# Mutations in an antibody Fv modelled against a PaaI family thioesterase

The target was a PaaI family thioesterase from Ferrovibrio sp.

Target sequence: MDGLSFLRHLLDSGTTPPGIGHTLDFSLQAVDAGSVTLTARPSKAHYNPLGTVHGGYAATVLDGAMALALHSTLPAGQGYTTTALTIHYTRPMTAESAPLRAIGKLVQRGGRAASATAELFDAEGRLCAHGSSALMIFDIPAAKA

Starting Fv, numbered sequentially along each chain: VH: EVQLVESGGGLIQPGGSLRLSCAASGLSIYTNPMHWVRQAPGKGLEWVSVLLRSGKIKYADSVKGRFTISRNNSKNTLYLQMNSLRAEDTAIYYCARVQQDGGLSWGQGTLVTVSS VL: DIQMTQSPSSVSASVGDRVTITCRASQGIYWELAWYQQKPGKAPQLLIYAADFLESGVPPRFSGSGSGTDFTLTITSLQPEDFASYYCQQLGYGPRLTFGGGTKVEIK

Computed backbone of the complex, before any changes:
């Protein structure tokens, strides 16, 4: 299954892959080729010691949006991994900021490398963070156990 | 909290028609994949139909052409129109929604009995 | 369609016993498997999603494992309220669902 078909299957069926999205309570909201939207609902469990949403939480959601934006353009049998992540924070967030919306977009894809950007908005539509990533593309071995 | 309440079951003769309703609260059926699943007395669970988030519809082969899934978004209600009913359609019919974790949550069910 | 083969069809057990139920898919479904508990006269209730994640409120004596084609539900210390029927279910590729045939857990 190619990446766009796979992500659309997850969206249409309501199925969520096991992993960090369950732990941090974020999931796919929309997908097109090269563009994804995630929704996220942080809680006090995701706070830093000073009582706001941890910067690492926001970074994780943005990283996910950028990686899935790439995934949505890949053929079956290809994988990817993030090699660099840069995040800029513009507004503090709390649980009251939820639902958050992250929009990831593929900027460029070569044969083995890609770059992407993403923006994170609070429930009032205010920009809270944004970032960019570099990613590597590789072939998945056929005999995966 | 999400609640699903099925209704419209009853006794019907073979060849008859019946419409089931599933009233939802605590979620929008427009944005959630919705399923019908049935269970014949003393038997296991059998999937019947789905209305996907995209609006795509699928049916089990055993009901295709006879059953129609639909919704009324303003009433937040899912429907199953059952035509040309057969004895083997006798079952408790559940509506179920897909949770964000991918599992199903179920209504209480409504009994449909098809007999002469 | 993906067929789900669930075994055993029934098991007799005592309170405190360890019970293991298996489910095999006819083709790979990755992690897209759920487990349900159904008590007589009641609707099924979700126990496990994504093969091994516990639904909120489910006691930790329940656990799921497996991926691909072979999946297991384990009850580590059976309690009186656990006597019920159990079903696996896949949400595989495409929108169709299929359920295992069920396992009835009965008092020995």
């Amino acid at each position: 299954m190619d990446g766009l078909s796979f992500l659309r299957h997850l969206l249409d069926s309501g199925t969520t892959p096991p992993g960090i999205g369950h732990t941090l309570d974020f999931s796919l909201q929309a997908v097109d080729a090269g563009s994804v939207t995630l929704t996220a609902r942080p809680s006090k469990a995701h706070y830093n010691p000073l009582g706001t949403v941890h910067g690492g939480y926001a970074a994780t959601v943005l990283d996910g949006a950028m990686a899935l934006a790439l995934h949505s353009t890949l053929p079956a049998g290809q994988g990817y991994t993030t090699t660099a992540l840069t995040i800029h924070y513009t507004r503090p967030m709390t649980a009251e900021s939820a639902p958050l919306r992250a929009i990831g977009k593929l900027v460029q894809r070569g044969g083995r490398a890609a770059s992407a950007t993403a923006e994170l908005f609070d429930a009032e539509g205010r920009l809270c963070a944004h970032g960019s990533s570099a990613l590597m593309i590789f072939d998945i071995p056929a005999a995966k156990a | 909290e999400v609640q699903l309440v099925e209704s419209g079951g009853g006794l019907i003769q073979p060849g008859g028609s019946l419409r089931l309703s599933c009233a939802a609260s605590g979620l929008s059926i427009y944005t959630n994949p919705m399923h019908w699943v049935r269970q014949a007395p003393g038997k296991g669970l059998e999937w019947v139909s789905v209305l996907l988030r995209s609006g795509k519809i699928k049916y089990a082969d055993s009901v295709k052409g006879r059953f129609t899934i639909s919704r009324n978004n303003s009433k937040n209600t899912l429907y199953l129109q059952m035509n040309s009913l057969r004895a083997e359609d006798t079952a408790i019919y559940y509506c179920a929604r897909v949770q964000q974790d991918g599992g199903l949550s179920w209504g209480q069910g409504t009994l449909v009995t098809v007999s002469s | 369609d993906i067929q789900m083969t669930q075994s055993p069809s029934s098991v007799s057990a005592s309170v405190g016993d360890r019970v293991t139920i298996t489910c095999r898919a006819s083709q790979g479904i990755y992690w897209e498997l759920a487990w349900y508990q159904q008590k007589p006269g009641k609707a099924p209730q979700l126990l496990i999603y994504a093969a091994d994640f516990l639904e909120s409120g489910v006691p930790p004596r329940f656990s799921g494992s497996g991926s691909g084609t072979d999946f297991t539900l384990t009850i580590t210390s059976l309690q009186p309220e656990d006597f019920a029927s159990y079903y696996c279910q896949q949400l595989g590729y495409g929108p169709r669902l299929t359920f295992g045939g069920g396992t009835k857990v009965e008092i020995k």

All structures and binding effects described here came from computation, not from experiment.

## 1. Heavy-chain D101W

Heavy-chain D101W, in CDR-H3, was predicted to stabilize the complex. D101 had made no steady contact, whereas tryptophan packed against target T16, G21 and H22, which probably suited its broad, flat ring. Hydrogen bonds also formed from heavy-chain Q100 to target S27 and from light-chain Y49 to target H22, although light-chain W31 and E32 lost some contacts. This variant became the best design so far.

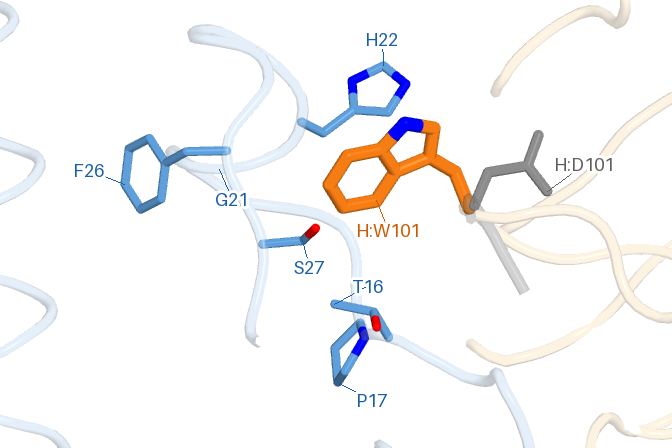
Heavy-chain D101W near target T16, G21 and H22, with the old side chain in gray, the new one in orange and target residues in blue. These views use one predicted model apiece and draw its polar contacts as dashes; the text follows the consensus of the predictions, so the two can differ.

## 2. Light-chain Y49H

The predicted effect of the framework mutation light-chain Y49H was negative. Tyrosine had hydrogen-bonded to target H22, which the shorter histidine only grazed, suggesting that reach mattered. Heavy-chain R53 and S54 also lost backbone hydrogen bonds to target D12. Y49 was retained.

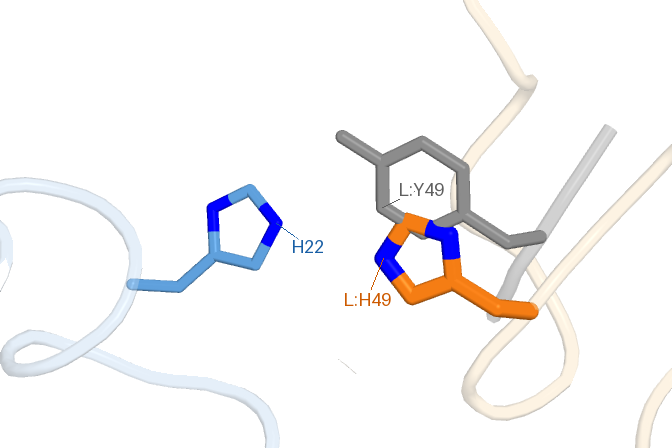
Light-chain Y49H beside target H22.

## 3. Heavy-chain V98Y + W101F

With heavy-chain V98Y + W101F, both in CDR-H3, the Fv was far less likely to bind, by the model. V98 had lightly touched target S13, G14 and T15, and W101 had covered target T16, G21 and H22. The variant could not be placed with confidence. Crowding at position 98 or a smaller ring at 101 may have been responsible, but neither was tested alone, and both mutations were dropped.

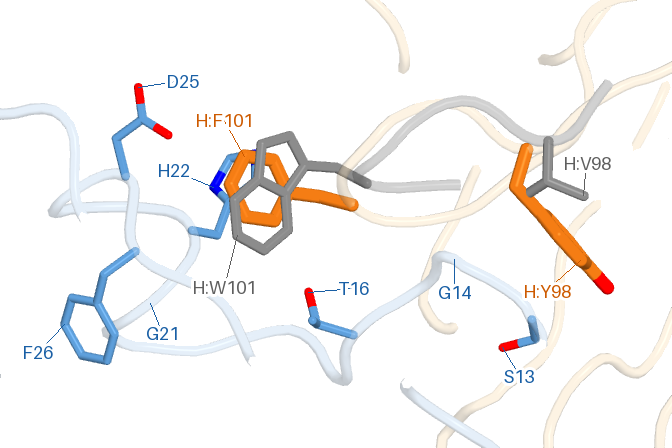
Heavy-chain V98Y + W101F with target S13, G14, T16, G21 and H22.

## 4. Heavy-chain S54E

Heavy-chain S54E, in CDR-H2, left predicted binding about the same. Serine had hydrogen-bonded to target D12 through its backbone and side chain. Glutamate instead put a negative charge near that aspartate, and heavy-chain R53 lost its hydrogen bonds there too. New contacts between heavy-chain V98, Q99 and Q100 and target T15 may have compensated. S54 stayed.

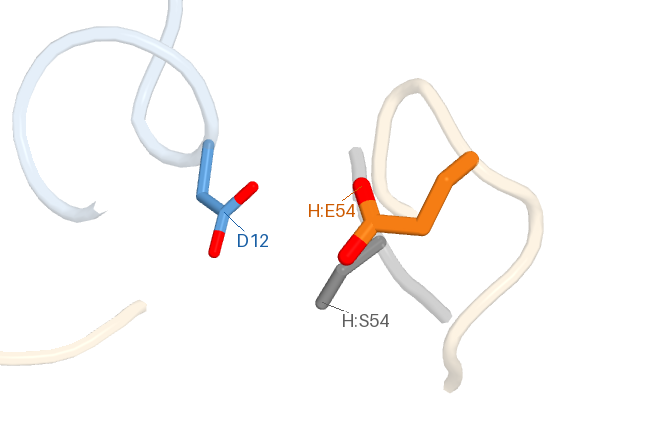
Heavy-chain S54E beside target D12.

## 5. Light-chain F53R

Light-chain F53R, in CDR-L2, was predicted to destabilize the complex. Phenylalanine had packed against target P18 and H22, while arginine made only glancing contact with H22. A flexible, charged side chain probably matched these rings less well than an aromatic face did. The mutation was not kept.

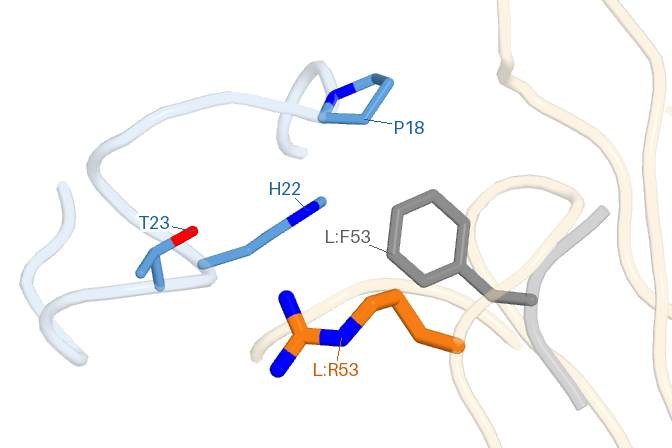
Light-chain F53R near target P18 and H22.

## 6. Heavy-chain W101S

For heavy-chain W101S, the predicted effect was strongly negative. Tryptophan had rested on target T16, G21 and H22, and with serine no reliable binding arrangement emerged. Lost packing was a plausible cause, though it did not explain why serine fared worse than the original aspartate. W101 remained.

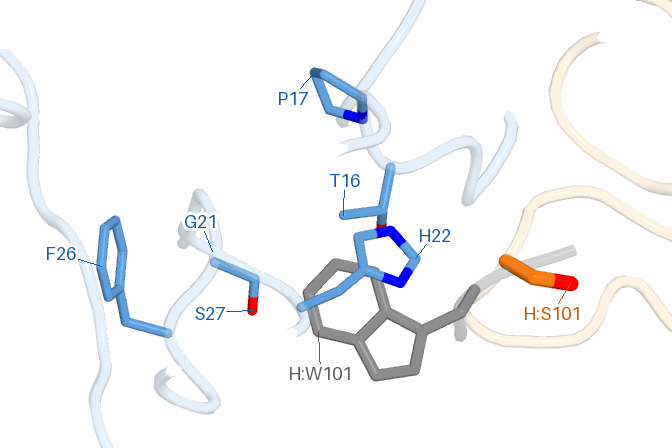
Heavy-chain W101S with target T16, G21 and H22.

## 7. Heavy-chain S54H + light-chain Y49H

Combining heavy-chain S54H + light-chain Y49H made binding much less likely, by the model. The pair replaced hydrogen-bond partners of target D12 and H22, respectively, and left the binding position uncertain. Y49H alone had cost less, which suggested that S54H added to the penalty, at least in this combination. Neither was carried forward.

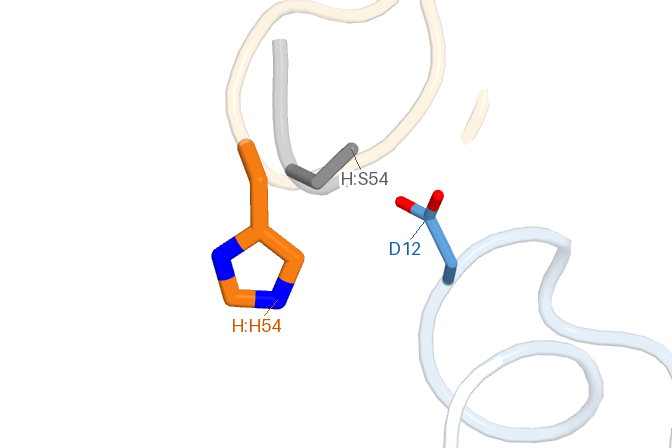
Heavy-chain S54H near target D12, with the variant laid onto the earlier design's pose.

## 8. Light-chain P95L

The predicted effect of light-chain P95L, in CDR-L3, was positive. Proline had made no lasting contact, whereas leucine packed against H9 and S13 on a target helix. Heavy-chain V98, Q99 and Q100 also engaged target T15, while light-chain G92 lost a backbone hydrogen bond to target H9. Either the added packing or release of proline's backbone constraint could have helped. P95L joined heavy-chain D101W in the best design so far.

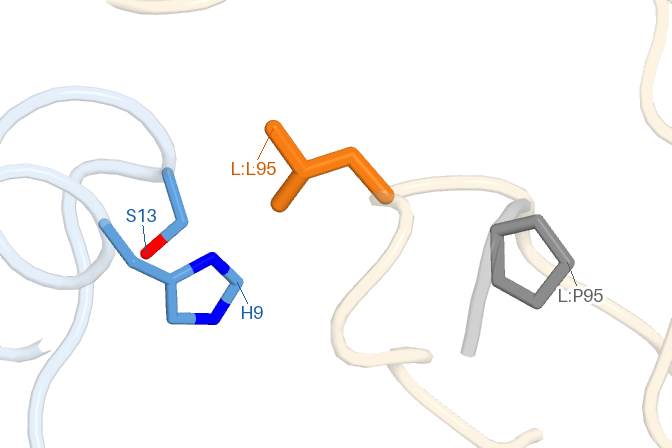
Light-chain P95L with target H9 and S13, with the old binder laid onto the new pose.

## 9. Heavy-chain Q100H

Heavy-chain Q100H, in CDR-H3, was predicted to destabilize the complex greatly. The glutamine had bonded to target T15 and T16 through its backbone and to target S27 through its side chain. Histidine kept only the S27 bond, and heavy-chain V98 and Q99 also lost contact with target T15. The ring may have shifted CDR-H3 out of register with the target loop. Q100 was kept.

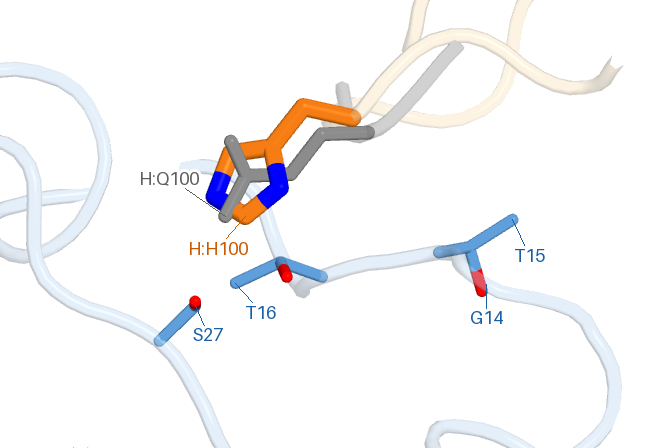
Heavy-chain Q100H with target T15, T16 and S27.

## 10. Heavy-chain W101P

By the model, heavy-chain W101P left the Fv far less likely to bind. Tryptophan now spanned target T16, P18, G21 and H22, of which proline reached only H22. Heavy-chain Q100 gained hydrogen bonds to target G14 and T16, but heavy-chain R53 and V98 lost contacts. Proline probably covered too little surface and may have distorted the loop, and it was not adopted.

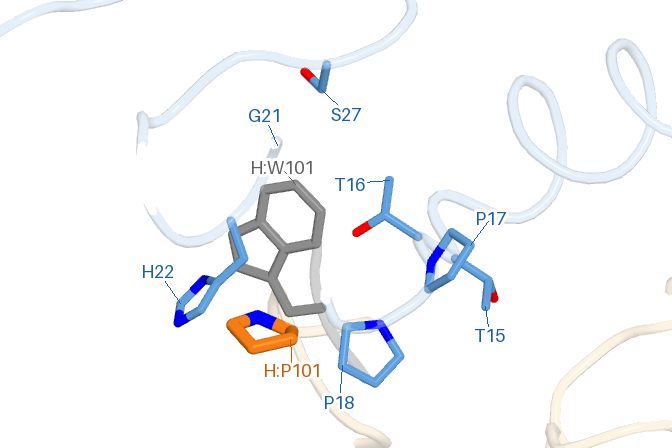
Heavy-chain W101P with target T16, P18, G21 and H22.

## 11. Heavy-chain W101H

Heavy-chain W101H had a large negative predicted effect. In place of tryptophan's packing across target T16, P18, G21 and H22, histidine merely brushed H22. Heavy-chain V98 and Q99 lost contact with target T15, although light-chain W31 and E32 gained contacts elsewhere. A small, polar aromatic ring was apparently insufficient, and W101 again stayed.

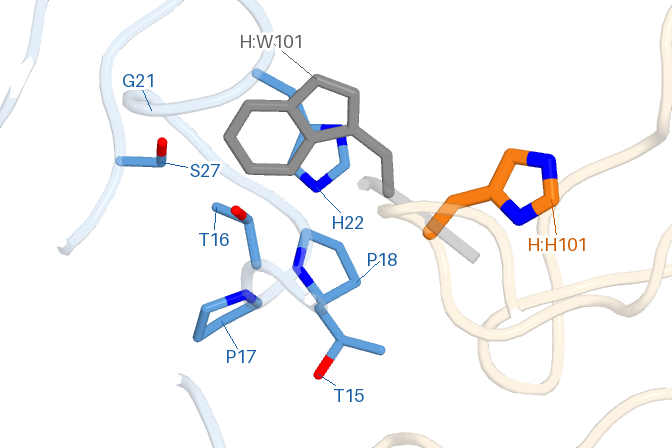
Heavy-chain W101H with target T16, P18, G21 and H22.

## 12. Heavy-chain R53E + S54K

The CDR-H2 pair heavy-chain R53E + S54K was predicted to destabilize the complex severely. R53 had packed against target L11 and D12, and both original residues had hydrogen-bonded to D12. No dependable pose was found for the variant. Glutamate may have repelled that aspartate, or lysine may have fitted poorly, but their effects could not be separated. Both were discarded.

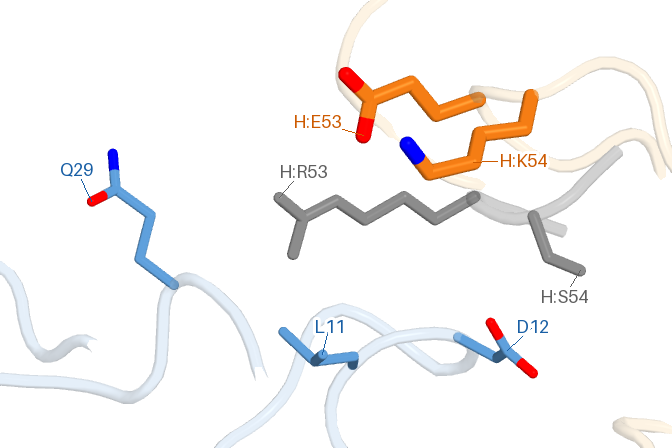
Heavy-chain R53E + S54K near target L11 and D12.

## 13. Light-chain L95V

With light-chain L95V, the Fv was about as likely to bind, by the model. Leucine had packed against target H9 and S13, whereas the shorter valine made no steady contact. The earlier gain at this position may therefore have owed more to removing proline than to leucine's packing. L95 was retained.

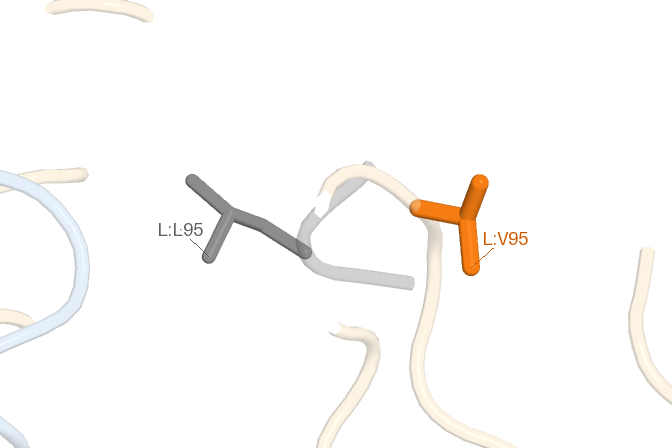
Light-chain L95V, with the old binder laid onto the new pose and no target residue close enough to be drawn.

## 14. Heavy-chain Q100N + light-chain W31Y

Heavy-chain Q100N + light-chain W31Y lowered the modelled likelihood of binding. Asparagine kept none of glutamine's hydrogen bonds to target T15, T16 and S27, and heavy-chain V98 and Q99 again disengaged from target T15. In CDR-L1, tyrosine preserved tryptophan's packing on target P17 and added P18. The contacts pointed toward Q100N as the cause, but neither mutation was isolated, and neither was kept.

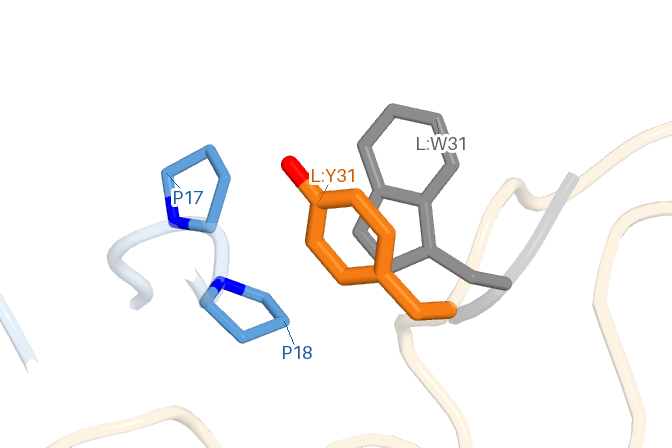
Light-chain W31Y beside target P17 and P18.

## 15. Heavy-chain P33A + L52A

Heavy-chain P33A + L52A, in CDR-H1 and CDR-H2, was predicted to stabilize the complex. A33 kept proline's contact with target S13 but not G14, and A52 packed on target D12 as leucine had. Heavy-chain R53 gained a hydrogen bond to the target L11 backbone, and light-chain W31 and L95 gained packing on target P18 and D12, respectively, while light-chain L91 left target T15. Smaller side chains may have let the target helix settle more snugly, though neither mutation could be credited alone. Both were kept.

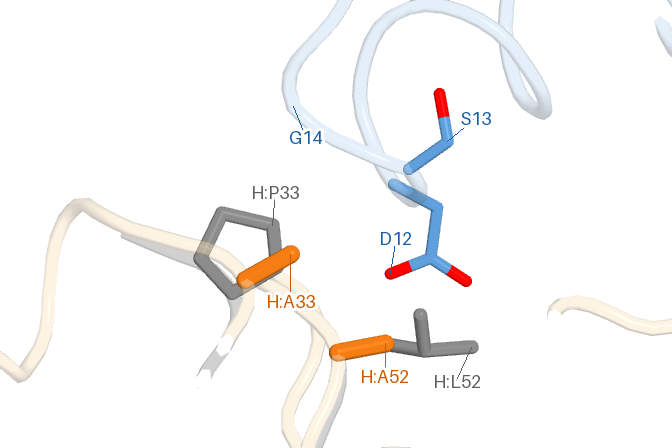
Heavy-chain P33A + L52A with target D12, S13 and G14.

## Final design and the target's preferences

The best design overall carried heavy-chain P33A + L52A + D101W and light-chain P95L. It had a confidently modelled interface and was predicted to be far more likely to bind than the starting Fv.

Final sequence: VH: EVQLVESGGGLIQPGGSLRLSCAASGLSIYTNAMHWVRQAPGKGLEWVSVLARSGKIKYADSVKGRFTISRNNSKNTLYLQMNSLRAEDTAIYYCARVQQWGGLSWGQGTLVTVSS VL: DIQMTQSPSSVSASVGDRVTITCRASQGIYWELAWYQQKPGKAPQLLIYAADFLESGVPPRFSGSGSGTDFTLTITSLQPEDFASYYCQQLGYGLRLTFGGGTKVEIK

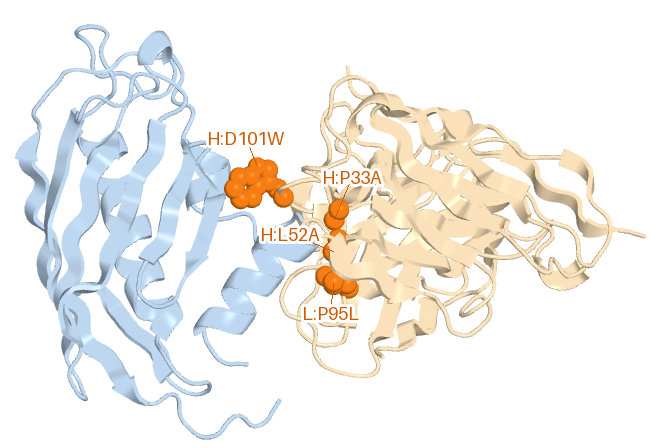
The final complex, with the target in pale blue, the binder in pale orange and side chains that differ from the start as orange spheres.

The predictions favored aromatic cover for target T16 through H22: tryptophan at heavy-chain 101, phenylalanine at light-chain 53 and a hydrogen-bonding tyrosine at light-chain 49. They also favored glutamine at heavy-chain 100, with CDR-H3 backbone bonds to target T15 and T16.

Target D12 was held by hydrogen bonds from heavy-chain R53 and S54 and a salt bridge from heavy-chain K56, although glutamate was tolerated at 54. Nearby, the model preferred alanines together at heavy-chain 33 and 52, and leucine or valine over proline at light-chain 95.

The changes to avoid, by the model, were smaller side chains at heavy-chain 101, histidine at heavy-chain 100 or light-chain 49, arginine at light-chain 53, and heavy-chain R53E + S54K together.